# Substitutions in an antibody Fv against a Halorubrum PadR domain

The target was the N-terminal domain-containing PadR transcription regulator from Halorubrum. Its site combined a helical surface, including L36, L40, L46, A47, K49, D50, E53, D54 and H62, with loop residues such as K44 and G57 to N61. All structures and binding effects here came from computation, with nothing measured.

Target sequence: MSSDSTTPTTDPETHRIRHTDLTMFQIDILAVCARLEASLGEVKGLAIKDGLEDVIGKPVNHGRLYPNLDELATKGLIEKGKIDDRSNSYRVTQEGFRVLDERRDHIARAIDGGA

Starting Fv: VH: EVKLLESGPGLVAPSESLSITCTISGFSLSDYQISWIRQPPGKGLEWLGVIYPGGEAYFNSLFKSRLSITRDNSKSQVFLEMDSLQTDDTAMYYCAKKGLAFGFAYWGQGTSVTVSS VL: EIVMTQSPKFMSTSIGDRVNITCKATQNIDDAVTWYQQKPGQSPQALIFLASSRYTGVPARFTGSGSGTDFTLTINNVKSEDLADYFCLQDLEVPYTFGSGTKLEIK

Folding the sequences together gives this model.
Amino acid sequence: MSSDSTTPTTDPETHRIRHTDLTMFQIDILAVCARLEASLGEVKGLAIKDGLEDVIGKPVNHGRLYPNLDELATKGLIEKGKIDDRSNSYRVTQEGFRVLDERRDHIARAIDGGA
Amino acid sequence: EVKLLESGPGLVAPSESLSITCTISGFSLSDYQISWIRQPPGKGLEWLGVIYPGGEAYFNSLFKSRLSITRDNSKSQVFLEMDSLQTDDTAMYYCAKKGLAFGFAYWGQGTSVTVSS
Amino acid sequence: EIVMTQSPKFMSTSIGDRVNITCKATQNIDDAVTWYQQKPGQSPQALIFLASSRYTGVPARFTGSGSGTDFTLTINNVKSEDLADYFCLQDLEVPYTFGSGTKLEIK
């Protein structure tokens, strides 16, 4: 007779964002932001725009980019900081990296022929 | 180390076509956009166009009807073609790459093209 | 198309002076301005990106400011090696457009 020793839900809200809750564009934003952060430390939105253009292979409209950055910040996947009165910086949170890892693992399982 | 090197014909007759090659090293061309920029003698810089990793190109409207930009990723090369050259197309021609942060951080040394009647 | 109006076209200054070079965009471009220095006989070299950030190796006496439509490159404590042409670039949207340039002479 096993006792159920499950802790209270590991995330009591069960609103943990899954990689499938994001658009491909939003996954690309997270990935580009993470890559740039590793090199630059402090990442501005327009640097993300340029990095996205390289990934997507087309111009990226900044009016599409900034609402998506705000949505990711609301979801807790990106942290929005302030550089000065008109400039923001962006950083991928631990939760943002968890979602990226989840996406990577999902793709890796498919390529490796596994579940 | 990121490097770009332009190679062109030097001298072109009026009404003829220009072909310039940008050879890159220190990064994977398949991952990054490349732009072409020119500078007529004693004058300012003119952005000519860009090619994206997917092969789509976008051009300065002033030159759009005369320009073609293509890429060969296996050779690490980008090509600029310009038709119907005139003497005012005499310029230094550059290829350039954006830096990770923003802006064209990396420039070739340029290749001089003279259009002589 | 976004037009960058750069001024002055020509400036003569003395070693140790402070110089301001301005660019005005025809529409809001946030901080999507890059500043370049071009010394005689050389390719352009990047100085400032995103209006105010210095590229690696650029001396601290070069500073950039502004956002929206009005941008300034400031050269503090001008040195003899600052003899060059200076250009702004808007690189928010294709077609990218350069300012017409500023020739800086040192007396």

Binder residues are marked HC (heavy chain) or LC (light chain) and numbered sequentially along each chain; unmarked residues are the target's. Each candidate was built on, and compared with, the best design so far, called the working design.

## 1. HC F102Y + LC L50M + LC Y96E

HC F102 in CDR-H3 lay against L46 and D50, LC L50 met K44 and L46, and LC Y96 grazed E53. My read on this set was a large predicted loss in affinity. The tyrosine and methionine kept their predecessors' partners, but the glutamate found none, and CDR-H3 lost contact with L36 and L40. An added acid near E53 may have been repelled.

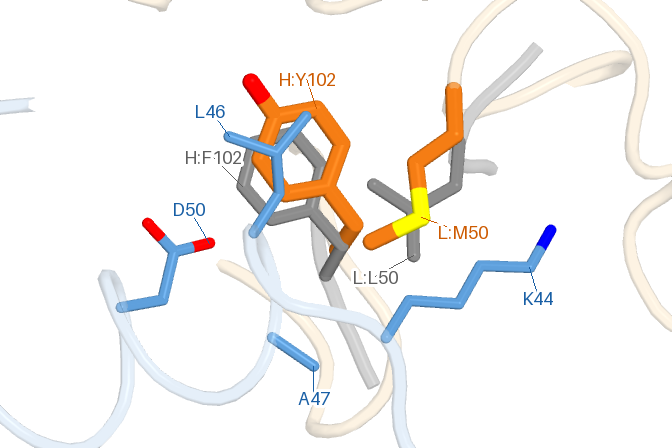
LC L50M and HC F102Y with K44, L46, A47 and D50, showing old side chains in gray, new ones in orange and target residues in blue. Here and below, any dashes link polar atoms that lie close in one sampled model; some don't hold up in repeat predictions, and the text doesn't count them.

## 2. HC Y58G + LC D30W

HC Y58 in CDR-H2 rested on P59, while LC D30 brushed H62. With both substitutions in place, the binder was predicted to bind worse. The tryptophan settled against H62, but glycine left no steady contact. Losing an aromatic ring against proline plausibly outweighed the gain.

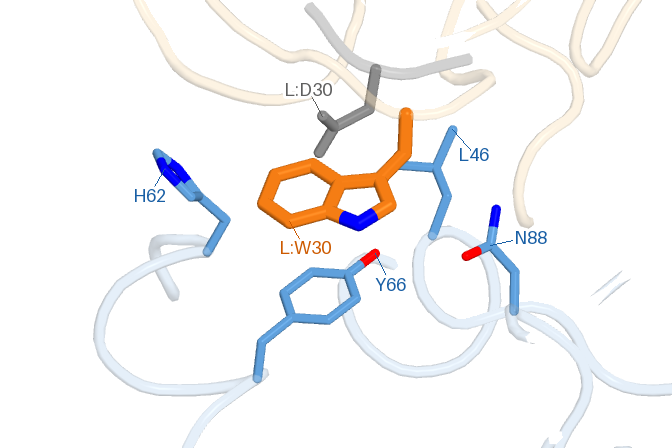
LC D30W with L46, H62, Y66 and N88.

## 3. HC Q33H + HC A101G

HC Q33 in CDR-H1 hydrogen-bonded to D54 through backbone and side chain, and HC A101 touched L40. The computed outcome was a more stable complex, and this became the working design. Histidine kept the D54 bonds, while the glycine backbone bonded to D50. Removing the methyl group may have let CDR-H3 approach that acid, though neither substitution was tested alone.

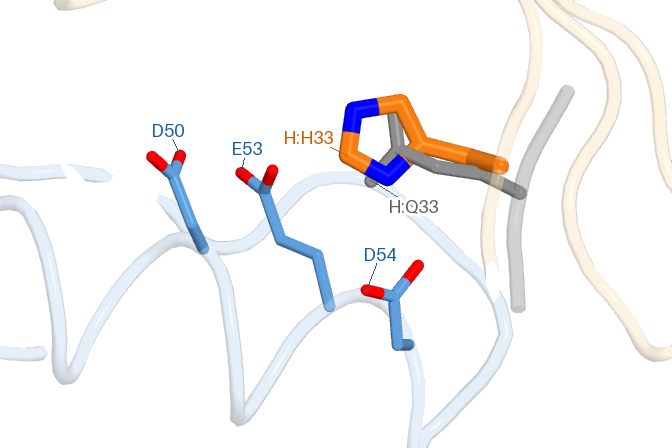
HC Q33H with D50, E53 and D54.

## 4. HC Y58E + HC G101H

HC Y58 now covered K58 and P59, and HC G101 held the backbone bond to D50. I annotated this candidate as a much worse binder by prediction. Glutamate retained only P59, forming no salt bridge to K58. Histidine lost the D50 bond and only skimmed L40, suggesting that bulk displaced the loop.

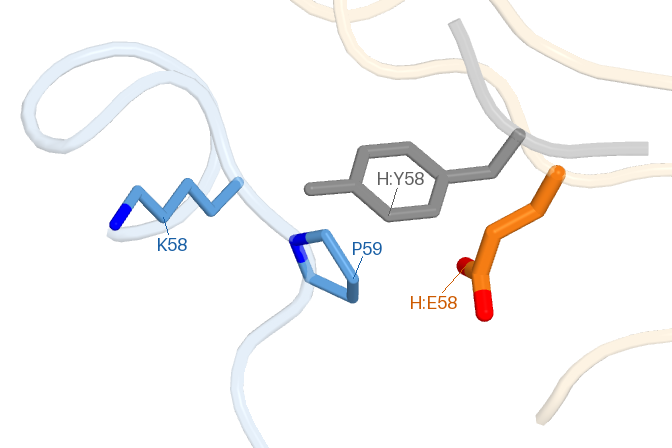
HC Y58E with K58 and P59.

## 5. HC Y32F + HC L100N

HC Y32 lightly touched D54, and HC L100 sat against D50. When introduced, the pair had essentially no effect on predicted binding and was not kept. Phenylalanine preserved the light contact, while asparagine shifted to L36 and A47. The HC Y32 hydroxyl seemed dispensable, and HC 100 apparently traded one modest contact for another.

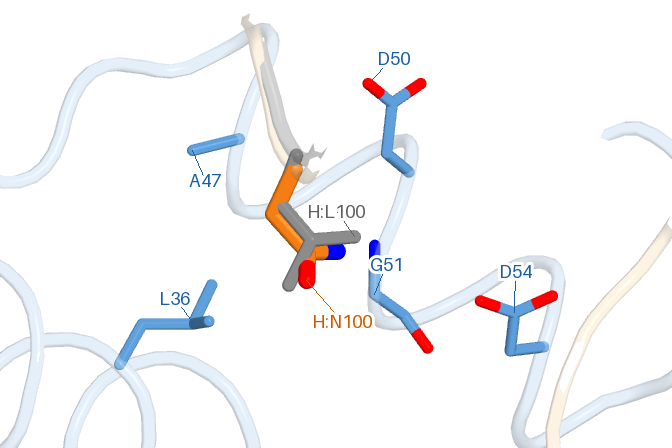
HC L100N with L36, A47, D50, G51 and D54.

## 6. HC Y32L + LC D91A + LC E93L

HC Y32 grazed D54. In CDR-L3, LC D91 sat near the like-charged D50, and LC E93 lay against H62 and bonded to its backbone. My read was a steep fall in predicted affinity. No reliable binding arrangement emerged, so the cause was unclear. Any relief of repulsion was apparently insufficient, and leucine could not supply the glutamate's hydrogen bond.

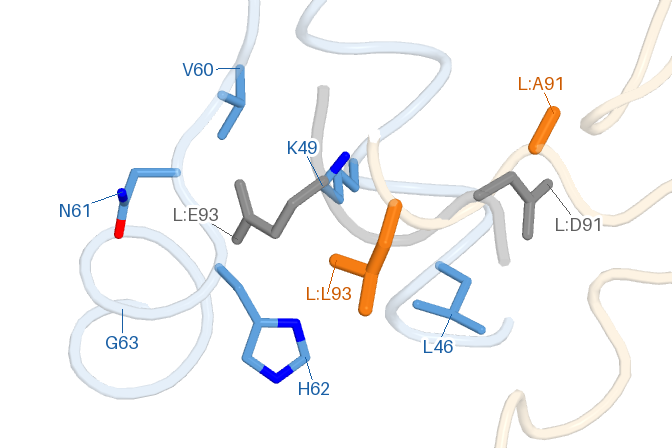
LC E93L and LC D91A with L46, K49, V60, N61, H62 and G63.

## 7. HC D31L + LC Y96D

HC D31 and LC Y96 made only glancing contact with D54 and E53, respectively. With these substitutions, the binder was expected to bind worse. Leucine stayed marginal, aspartate had no steady partner, and the LC E93 bond to H62 disappeared. As in candidate 1, an acid at LC 96 may have clashed with E53's charge.

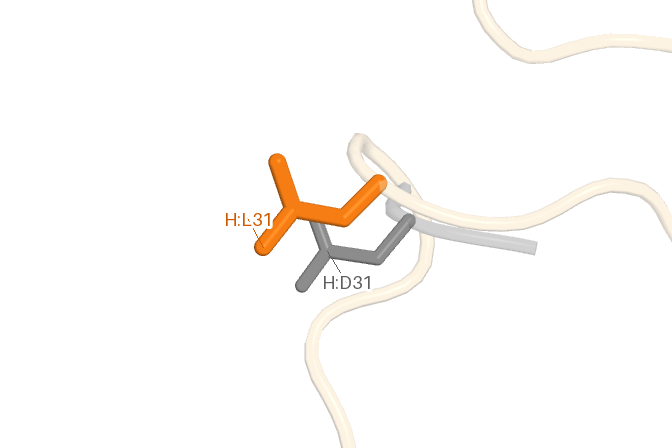
HC D31L, with no target residue near enough to draw.

## 8. HC D31F + HC P53G + HC Y58Q

HC D31 brushed D54, HC P53 pressed against it, and HC Y58 spanned K58 and P59. The modelled outcome was a strongly destabilized complex. Phenylalanine stayed peripheral, glycine left D54, and glutamine reached only P59. The HC G101 bond to D50 also went. Removing both rings from CDR-H2 perhaps cost rigidity as well as contact surface.

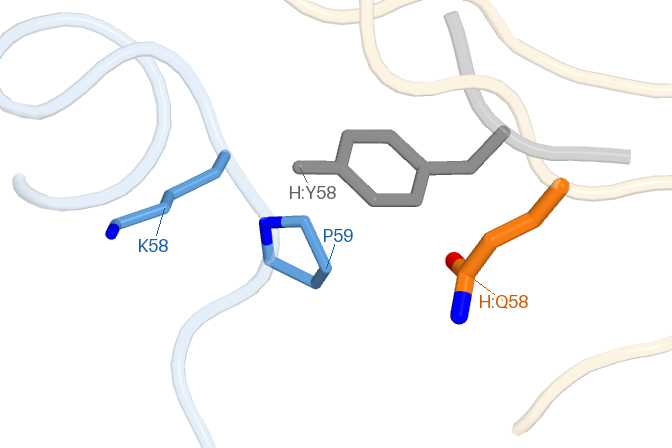
HC Y58Q with K58 and P59.

## 9. HC L100F + HC F102M + LC L92Y

HC L100 touched D50, and HC F102 skimmed L40. LC L92 lay against H62, with a backbone bond to K49. I annotated this as a better predicted binder, and it became the working design. Phenylalanine spread across L36, A47, D50 and G51, while methionine only grazed D50. Tyrosine added a backbone bond to H62 as LC E93 lost its own. Broader coverage of the helical surface seemed the likeliest benefit.

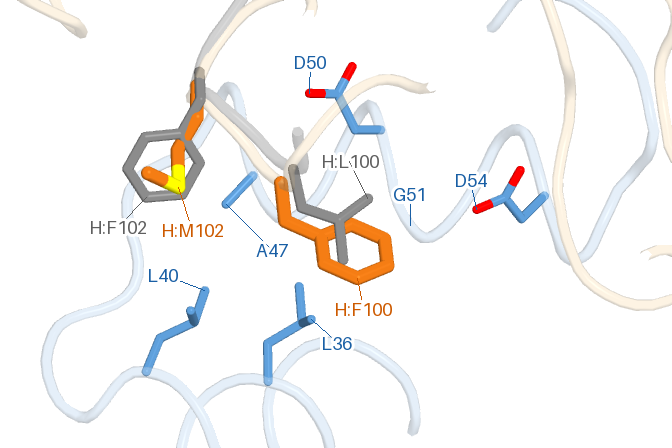
HC L100F and HC F102M with L36, L40, A47, D50, G51 and D54.

## 10. HC G101N + LC A32F

HC G101 bonded to D50, and LC A32 in CDR-L1 just reached L46. When introduced, the pair severely impaired predicted binding. Asparagine bonded to the K44 backbone instead, and the new phenylalanine met L46, but HC F100 lost A47 and D50. The added bulk probably pushed CDR-H3 out of position.

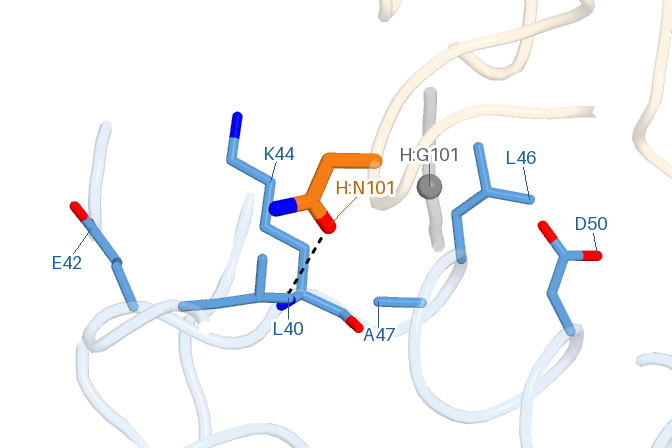
HC G101N with L40, E42, K44, L46, A47 and D50.

## 11. HC P53K + HC F100G

HC P53 rested against D54, and HC F100 covered L36, A47, D50 and G51. My read was a major loss in computed affinity. The complex could not be modelled with confidence, leaving no contacts to interpret. Glycine would have stripped away the ring's coverage, and a lysine near D54 evidently did not compensate.

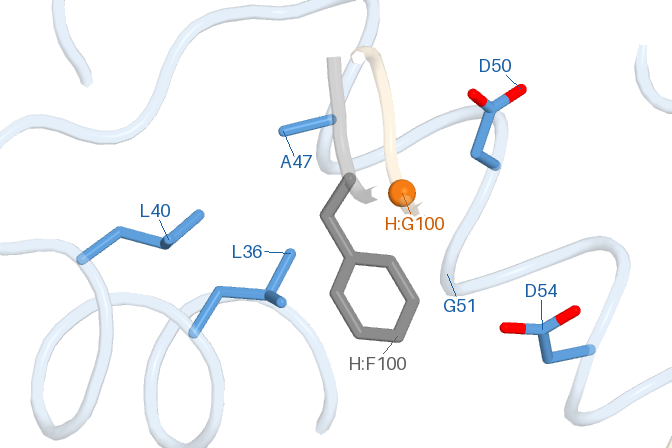
HC F100G with L36, L40, A47, D50, G51 and D54.

## 12. HC Y52E + HC Y58N + LC Y92W

HC Y52 lay along E53, G57, K58 and P59, HC Y58 shared K58 and P59, and LC Y92 engaged K49 and H62. With this set, the binder was predicted to bind far worse, and its placement was uncertain. Losing both tyrosines from the target's loop was a plausible cause, though the tryptophan's role could not be separated.

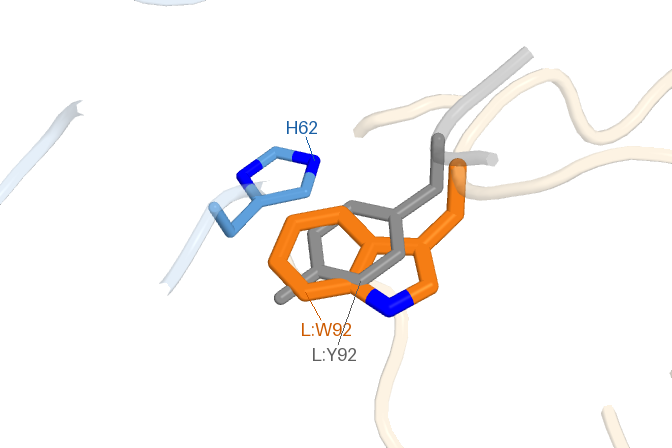
LC Y92W with H62, the candidate overlaid on the working design's pose.

## 13. HC Y32I + HC K98V

HC Y32 now lay against D54, and HC K98 in CDR-H3 formed a salt bridge with D50. The predicted outcome was a much less stable complex. Isoleucine only brushed D54. Valine still touched D50, but probably left its charge poorly compensated at the interface.

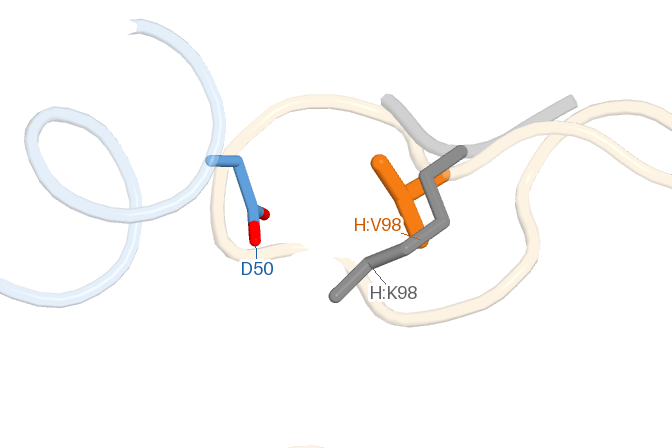
HC K98V with D50.

## 14. HC F100Y + LC Y92L

HC F100 covered L36, A47, D50 and G51, while the LC Y92 backbone bonded to K49 and H62. I annotated this as a better binder by prediction, and it became the working design. Tyrosine kept the ring's contacts and added a hydrogen bond to D54, which likely helped. The restored leucine kept the K49 bond, and LC E93 regained its bond to H62.

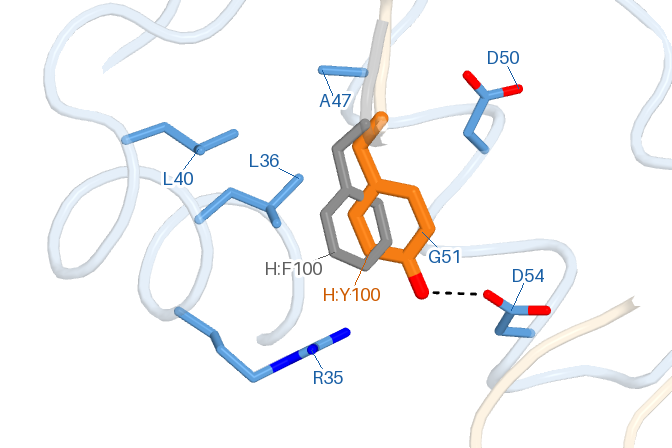
HC F100Y with R35, L36, L40, A47, D50, G51 and D54.

## 15. HC H33T + HC Y100F

The side chains of HC H33 and HC Y100 both hydrogen-bonded to D54. When introduced, these substitutions greatly impaired modelled binding. Threonine kept only the backbone bond, and phenylalanine touched only L36. Since HC F100 had sat well alongside HC H33 in candidate 9, losing the histidine, or both donors together, probably mattered.

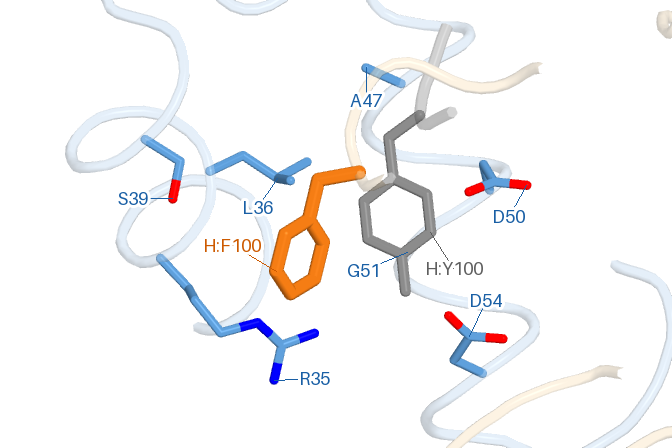
HC Y100F with R35, L36, S39, A47, D50, G51 and D54.

## The best design

Candidate 14 was best overall, with a confidently modelled interface and far better predicted binding than the start. It carried HC Q33H + HC L100Y + HC A101G + HC F102M, and its light chain had returned to the starting sequence.

Final Fv: VH: EVKLLESGPGLVAPSESLSITCTISGFSLSDYHISWIRQPPGKGLEWLGVIYPGGEAYFNSLFKSRLSITRDNSKSQVFLEMDSLQTDDTAMYYCAKKGYGMGFAYWGQGTSVTVSS VL: EIVMTQSPKFMSTSIGDRVNITCKATQNIDDAVTWYQQKPGQSPQALIFLASSRYTGVPARFTGSGSGTDFTLTINNVKSEDLADYFCLQDLEVPYTFGSGTKLEIK

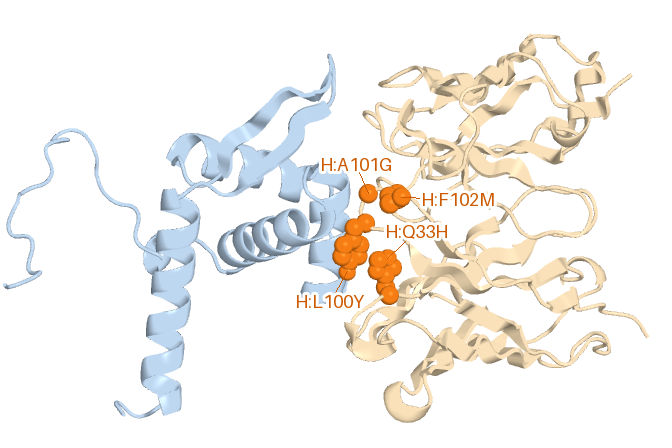
The final complex, with the target pale blue, the binder pale orange and side chains differing from the start as orange spheres.

## What the target wanted

The predictions favored hydrogen-bond donors and a positive charge around the acidic helix face: histidine at HC 33 and tyrosine at HC 100 for D54, with lysine at HC 98 and a glycine backbone at HC 101 for D50. The HC 100 ring also covered L36, A47 and G51.

They also favored tyrosines at HC 52 and HC 58 against K58 and P59, proline at HC 53, and an aromatic residue at HC 32. On the light chain, LC L50 met K44 and L46, the LC 92 backbone held K49, and LC E93 bonded to H62.

Predicted losses accompanied larger side chains at HC 101, acids at LC 96, removal of the CDR-H2 rings, and loss of the partners of D50 and D54. Because substitutions always came in groups, each of these preferences remained an inference.